# Substitutions in a nanobody against a DUF3006 protein

The target is a DUF3006 domain-containing protein from the Parcubacteria group.

Target sequence: MATSVTIDRFEGDTAIVLLDNGQQIDIPKSELPPEAHEGARLVLNFIHTHEDEAKRADQARQLLTDLLQRKN

Starting nanobody, numbered sequentially rather than by an antibody scheme: EVQLVESGGGVVQPGGSLRLSCAASGFTFSFKFMSWVRQAPGKGPEWVSRINVDGSYIYYADSVKGRFTISRDNSKNTLYLQMNSLRPEDTALYYCARWRYRDPSISSSSQGTLVTVSS

In silico complex, binder last:
Amino acid sequence: MATSVTIDRFEGDTAIVLLDNGQQIDIPKSELPPEAHEGARLVLNFIHTHEDEAKRADQARQLLTDLLQRKN
Amino acid sequence: EVQLVESGGGVVQPGGSLRLSCAASGFTFSFKFMSWVRQAPGKGPEWVSRINVDGSYIYYADSVKGRFTISRDNSKNTLYLQMNSLRPEDTALYYCARWRYRDPSISSSSQGTLVTVSS
């Protein structure tokens, strides 16, 4: 399932990310593509997986990469 | 510098209507969730309503739901609150603010607009 979010701001090494309902998720900047910016609309995908744990670290990056195509 | 300038307050009778406006400058308005916060005399601040960046998701406090409508015009950097069926309990100083999760504080640079509902 895909959930739309917005990068509200950066505080140090943390991106302050808002769900549409106003709730906050703190995501390390290192987990975002280098060009993610304030105001960017992103989609988080939560993927149910049967695979080993080595793949879990890439899932947030895959979601953000799919959506950092330009939107205007 | 960030500026938020509220207007449209006044004195109205119970059952009346007012429309508040908030002119924003000094930041990219279309990038930010926005909210209305009110502070009644002698009380702490209370979230009234919140709107996401494009208006597709909106929250209202239970006390105003069905009577108040938040909206935004990103081309004019302006936030609005339409207030209908006003009650004496709605008497407060109204502020617009950028949304911050679990932080209803009012910016020290914001003046607010006073709404007084009295018969």

All structures and effects on binding here are computed estimates, and none has been tested by experiment.

## The binder facing target R9 and E38

Mutant 1. What does F31Y/R100Y do to the starting binder?

Result: It ranks lower, and the start remains the parent sequence, the best design so far. In the parent, binder F31 rests against target E38 and G39. Binder R100 forms a salt bridge with target E11 while lying against the like-charged target R9. The tyrosines add a hydroxyl at one site and remove a charge at the other, but the mutant has no reliable pose to show which matters.

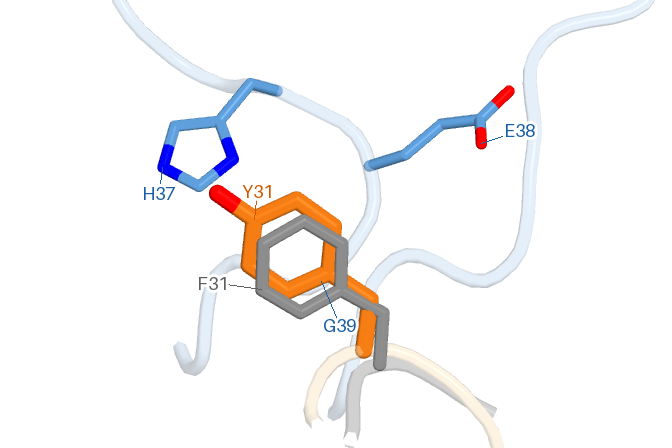
F31Y near target H37, E38 and G39, with the old side chain gray, the new one orange and target residues blue. In every panel, a dashed line is a polar contact in that particular model; some don't hold up in repeat predictions, and the text doesn't count them.

Mutant 2. How does K32R compare?

Result: The modelled interaction gets weaker. Binder K32 forms salt bridges with target D8 and E38 and a hydrogen bond to the D8 backbone, whereas the mutant cannot be placed with confidence. Arginine keeps the charge, so the site probably depends on lysine's reach and compact amino group.

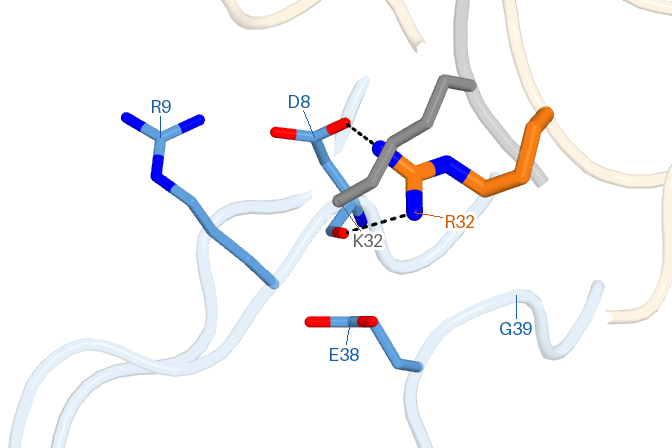
K32R beside target D8, R9, E38 and G39.

## Around the target's D20 loop and nearby strands

Mutant 3. What follows from R50L/Y57H?

Result: It comes out ahead in the prediction and becomes the parent sequence. Binder R50 lies against target N21 and G22 and hydrogen-bonds to the N21 backbone, while L50 only grazes them. Binder H57 keeps the tyrosine's contact with target D20, and binder Y59 now meets target N21. Smaller side chains may let this loop settle differently, though the pair does not reveal each substitution's share.

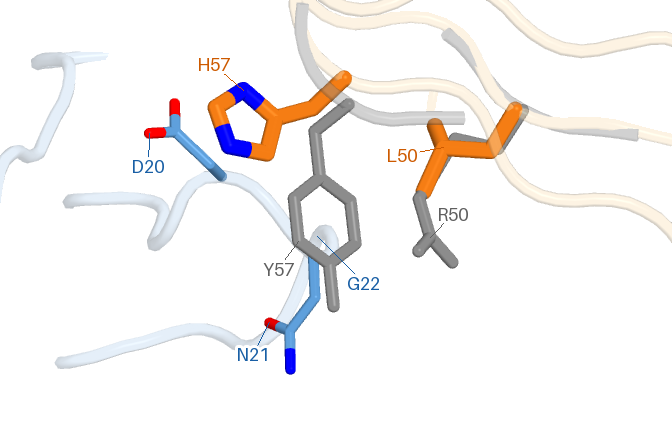
R50L/Y57H with target D20, N21 and G22.

Mutant 4. Where does V53A rank?

Result: It is about level with the parent sequence and is not kept. Binder V53 only brushes target T6, and alanine makes no lasting contact, so that touch seems to contribute little.

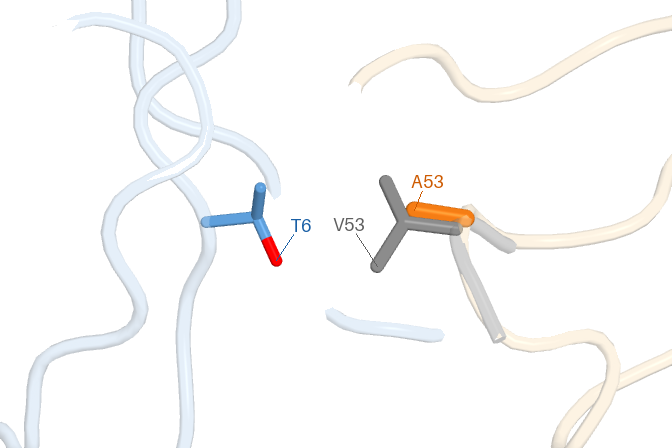
V53A next to target T6.

Mutant 5. What about V53A/Y101G/S105G?

Result: This mutant ranks higher, and all three substitutions carry forward. Binder Y101 lies against target Q23 and Q24, whereas G101 just skims target L18, G22 and Q24. Its neighbours gain backbone hydrogen bonds, binder R100 to target R9 and binder R102 to target Q24, against which R102 also settles. Binder W99 loses contact with target L18, and binder A53 and G105 make no steady contact.

Glycine may free the binder's CDR3 loop to rearrange. V53A alone changes little, which points toward the glycines without separating them.

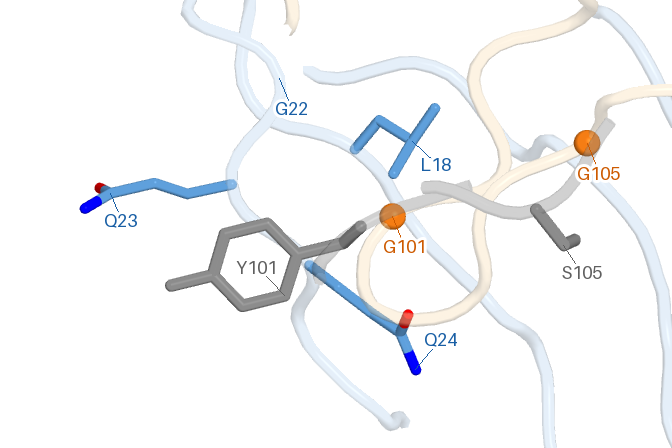
Y101G/S105G with target L18, G22, Q23 and Q24.

## Across the target face from D8 to G22

Mutant 6. How does K32L/F33A/R100E fare?

Result: It falls far behind in the prediction, with no dependable pose. Leucine cannot make the salt bridges of binder K32. Alanine lacks the ring that binder F33 spreads over target T6, L18, L19, D20 and G22. Glutamate might seem a good partner for target R9, but target D8 and E11 are nearby. Any of the three could contribute.

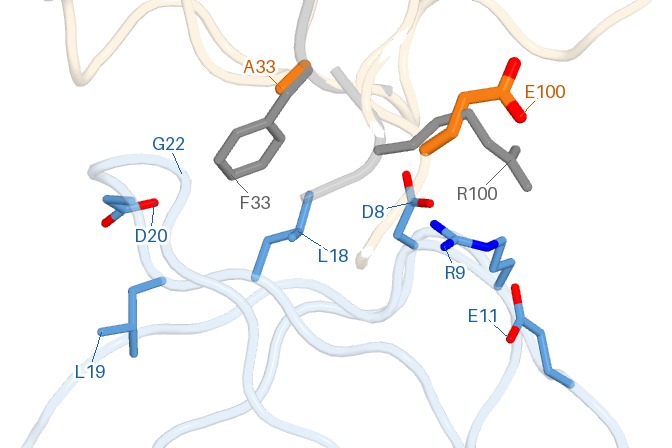
F33A and R100E, laid onto the parent's pose, with target D8, R9, E11, L18, L19, D20 and G22.

Mutant 7. What is the effect of H57K/W99S?

Result: The modelled interaction gets much weaker, and the binder's placement becomes uncertain. In the parent sequence, binder H57 touches target D20, while binder W99 covers target G22 and hydrogen-bonds to its backbone. Serine probably cannot replace the indole's surface and reach, although the lysine may also cost something.

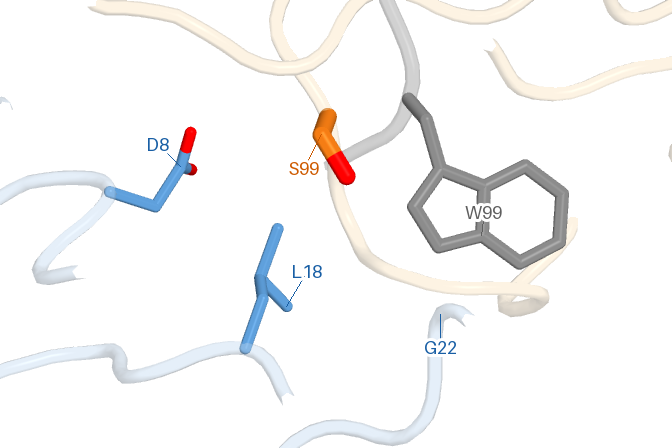
W99S near target D8, L18 and G22.

Mutant 8. Where does F31H/K32R/H57Y land?

Result: It ranks far lower. With no trustworthy pose, the parent's contacts with target D8, D20, E38 and G39 cannot be followed. K32R is a suspect because it loses ground alone, but the two ring exchanges may add to the loss.

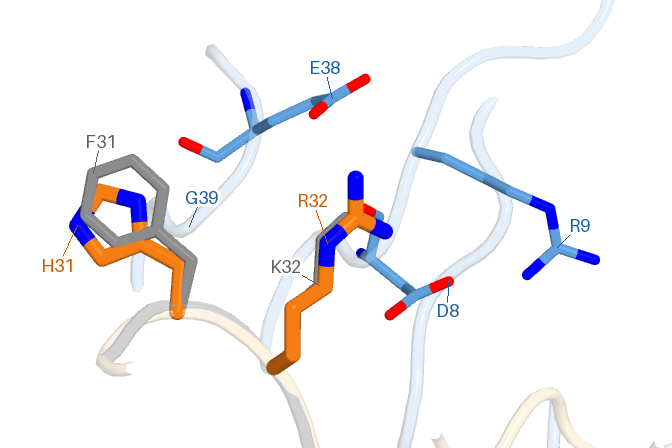
K32R and F31H, laid onto the parent's pose, with target D8, R9, E38 and G39.

Mutant 9. What happens with F31L/N52G?

Result: The prediction puts it far behind. Binder L31 still reaches target G39 but no longer E38, and G52 gives up the asparagine's hydrogen bond to target D20. Binder F33 also loses target L19, while binder W99 regains target L18. Thinner contact at two separate patches plausibly explains the drop.

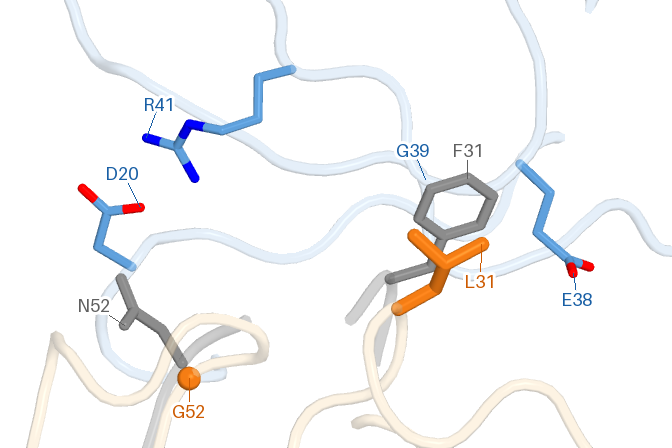
F31L/N52G with target D20, E38, G39 and R41.

## The binder's CDR3 and its neighbouring loops

Mutant 10. How does D103P compare?

Result: The modelled interaction gets stronger, making this the parent sequence. Neither residue at binder position 103 holds a contact with the target. Binder R102 actually loses its packing and backbone hydrogen bond with target Q24, along with a salt bridge to target D26. The contacts do not explain the gain, though proline may stiffen the loop.

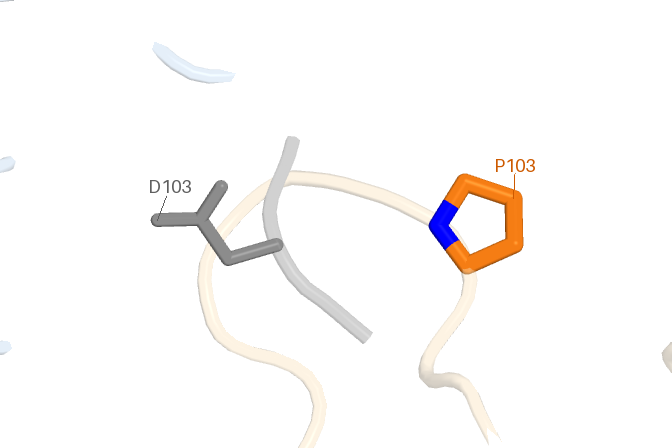
D103P, with the old binder laid onto the new pose and no target residue close enough to draw.

Mutant 11. What does F31Y/K32R/R100D do?

Result: It ranks far lower and yields no reliable pose. The substitutions alter the binder residues that meet target D8, R9, E38 and G39. Aspartate could attract target R9 yet be repelled by the flanking acids, and its effect is entangled with F31Y and the already unfavorable K32R.

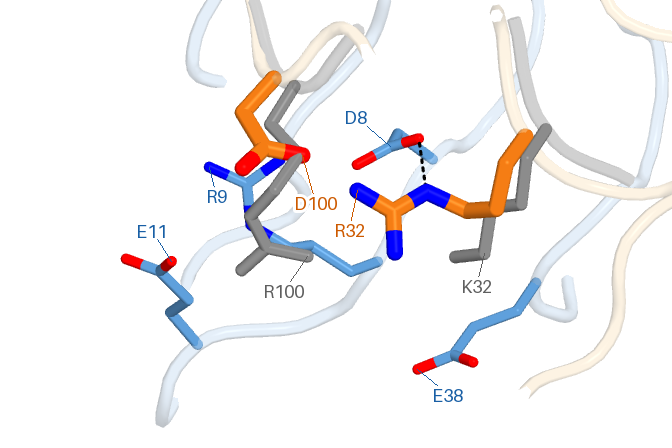
R100D and K32R with target D8, R9, E11 and E38.

Mutant 12. How does F31Y/H57Y/G101P fare?

Result: This combination comes out far behind in the prediction, its placement unresolved. The tyrosines enlarge the rings that face target E38, G39 and D20 in the parent, and proline restricts the binder backbone near target Q24. No single cause can be assigned.

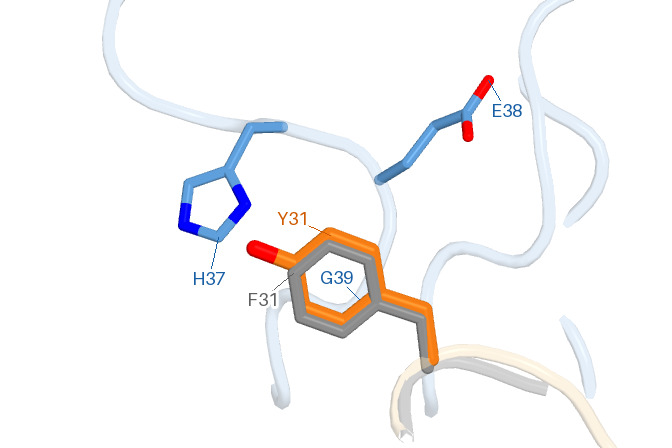
F31Y beside target H37, E38 and G39.

Mutant 13. What follows from S56L/G101P?

Result: The modelled interaction is much weaker. Binder position 56 makes no steady contact either way. P101 sits against target L18 and Q24 more fully than glycine, binder H57 gains a hydrogen bond to target D20, and binder R102 regains its salt bridge to target D26. However, the hydrogen bonds from binder N52 to target D20 and from the binder R100 backbone to target R9 disappear. These may matter more than the additions, although neither substitution is isolated.

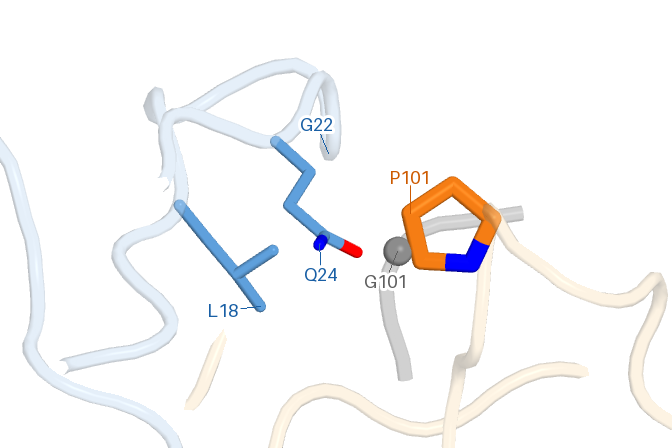
G101P with target L18, G22 and Q24.

Mutant 14. Where does R100Y rank on its own?

Result: It ranks far lower. Tyrosine keeps the packing and backbone hydrogen bond with target R9 and removes the like-charge pairing. Yet binder R98 now approaches target R9 and forms a salt bridge with target D8, while binder K32 loses its own bridge to D8. R100 therefore seems to help organize the surrounding charges.

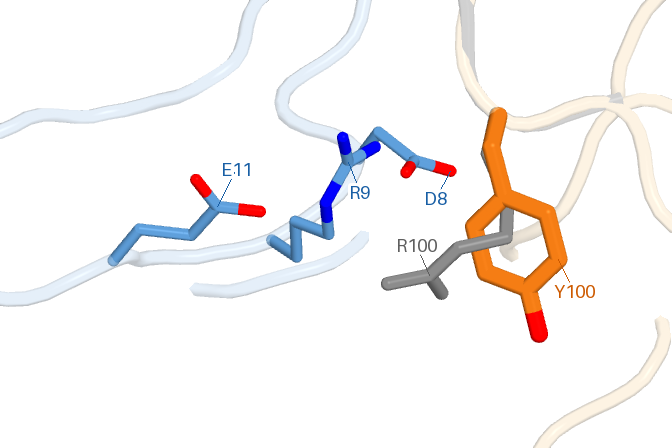
R100Y near target D8, R9 and E11.

## The target loops at E38 and D20

Mutant 15. What is the effect of F31D?

Result: The mutant trails far behind in the prediction and cannot be positioned reliably. A small acid replaces the ring lying on target E38 and G39, probably sacrificing packing while repelling the glutamate.

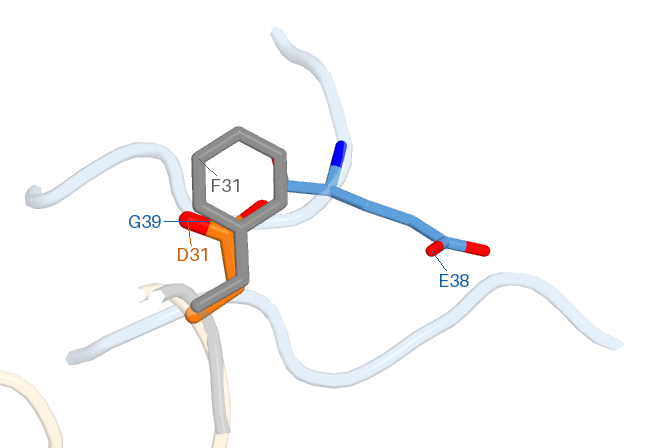
F31D, laid onto the parent's pose, with target E38 and G39.

Mutant 16. What happens with H57Y alone?

Result: It ranks lower. Both rings rest on target D20, so the contacts leave the difference unexplained. Histidine's advantage here suggests that it contributes to the gain in mutant 3.

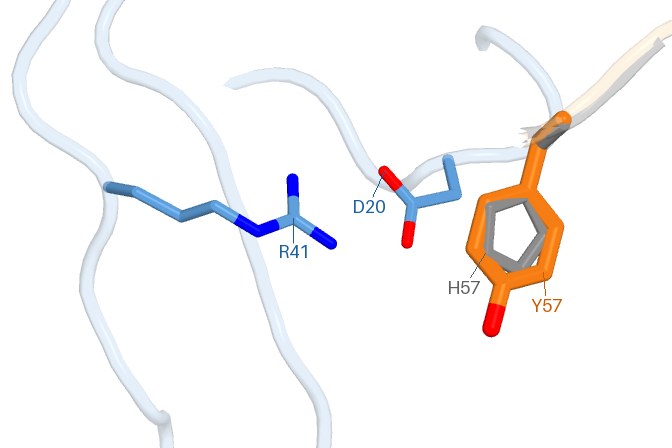
H57Y with target D20 and R41.

Mutant 17. How does H57R compare?

Result: The modelled interaction gets weaker. Arginine keeps the contact with target D20 and adds a salt bridge to it. The cost of desolvating and ordering a long side chain may outweigh that attraction. As with tyrosine, the site appears to prefer the compact histidine.

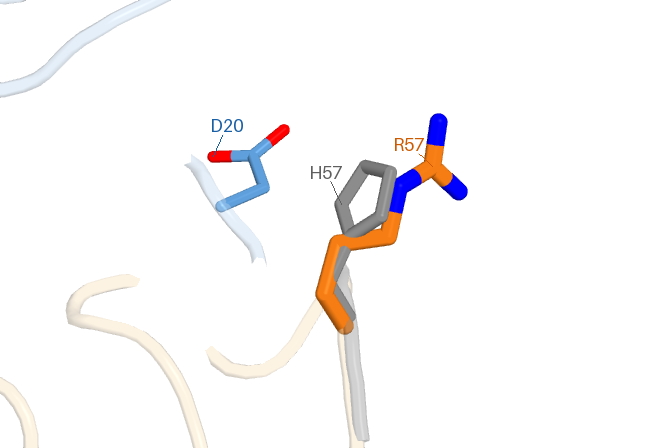
H57R beside target D20.

Mutant 18. What does F31M/L50E/G101Y do?

Result: It ranks far lower, with no credible pose. Methionine removes the ring facing target E38 and G39, glutamate brings charge near target N21 and G22, and tyrosine restores bulk near target Q24. Their separate effects are unknown.

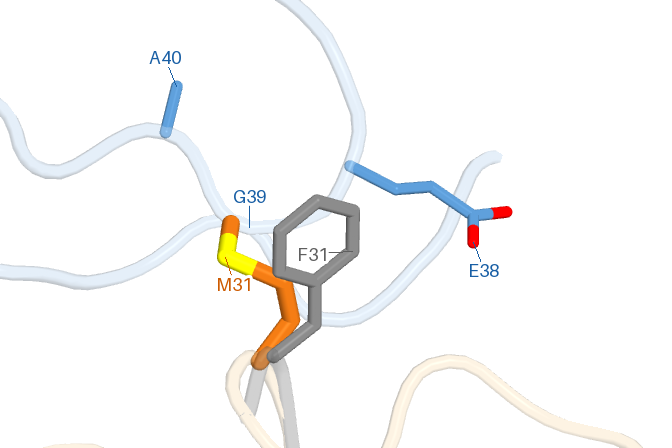
F31M, laid onto the parent's pose, with target E38, G39 and A40.

## The interface as a whole

The best design is mutant 10, carrying R50L/V53A/Y57H/Y101G/D103P/S105G. It ranks far higher than the start, and its interface is predicted with moderate confidence.

Final sequence: EVQLVESGGGVVQPGGSLRLSCAASGFTFSFKFMSWVRQAPGKGPEWVSLINADGSHIYYADSVKGRFTISRDNSKNTLYLQMNSLRPEDTALYYCARWRGRPPGISSSSQGTLVTVSS

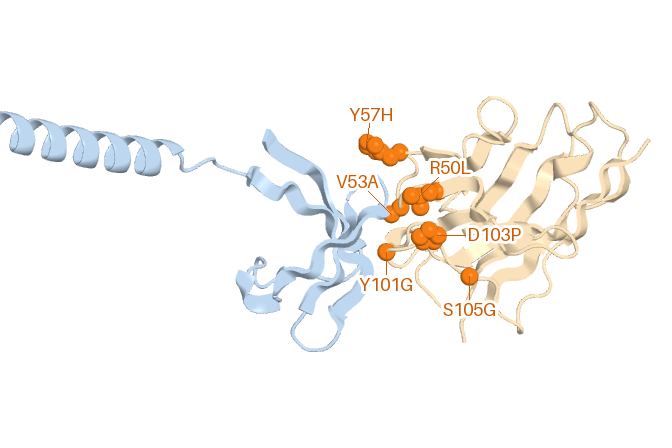
The final complex, with the target pale blue, the binder pale orange and side chains that differ from the start as orange spheres.

The predictions favor a binder with phenylalanine at 31 against target E38 and G39, and lysine at 32 bridging target D8 and E38. Around the target's D20 to G22 segment, the favored design has aromatic packing from binder F33, Y59 and W99, hydrogen bonds from N52 and W99, and a compact histidine at 57. Of these, only position 57 is tested alone. Arginine is preferred at binder position 100 despite neighbouring target R9, as is proline at 103, while leucine at 50 and glycine at 101 have support only in combinations.

The predictions argue against an acid at binder position 31, arginine at 32, tyrosine at 100, and tyrosine or arginine at 57. On this target, they tend to favor preserving the existing network of charges and hydrogen bonds over adding a contact that disturbs it.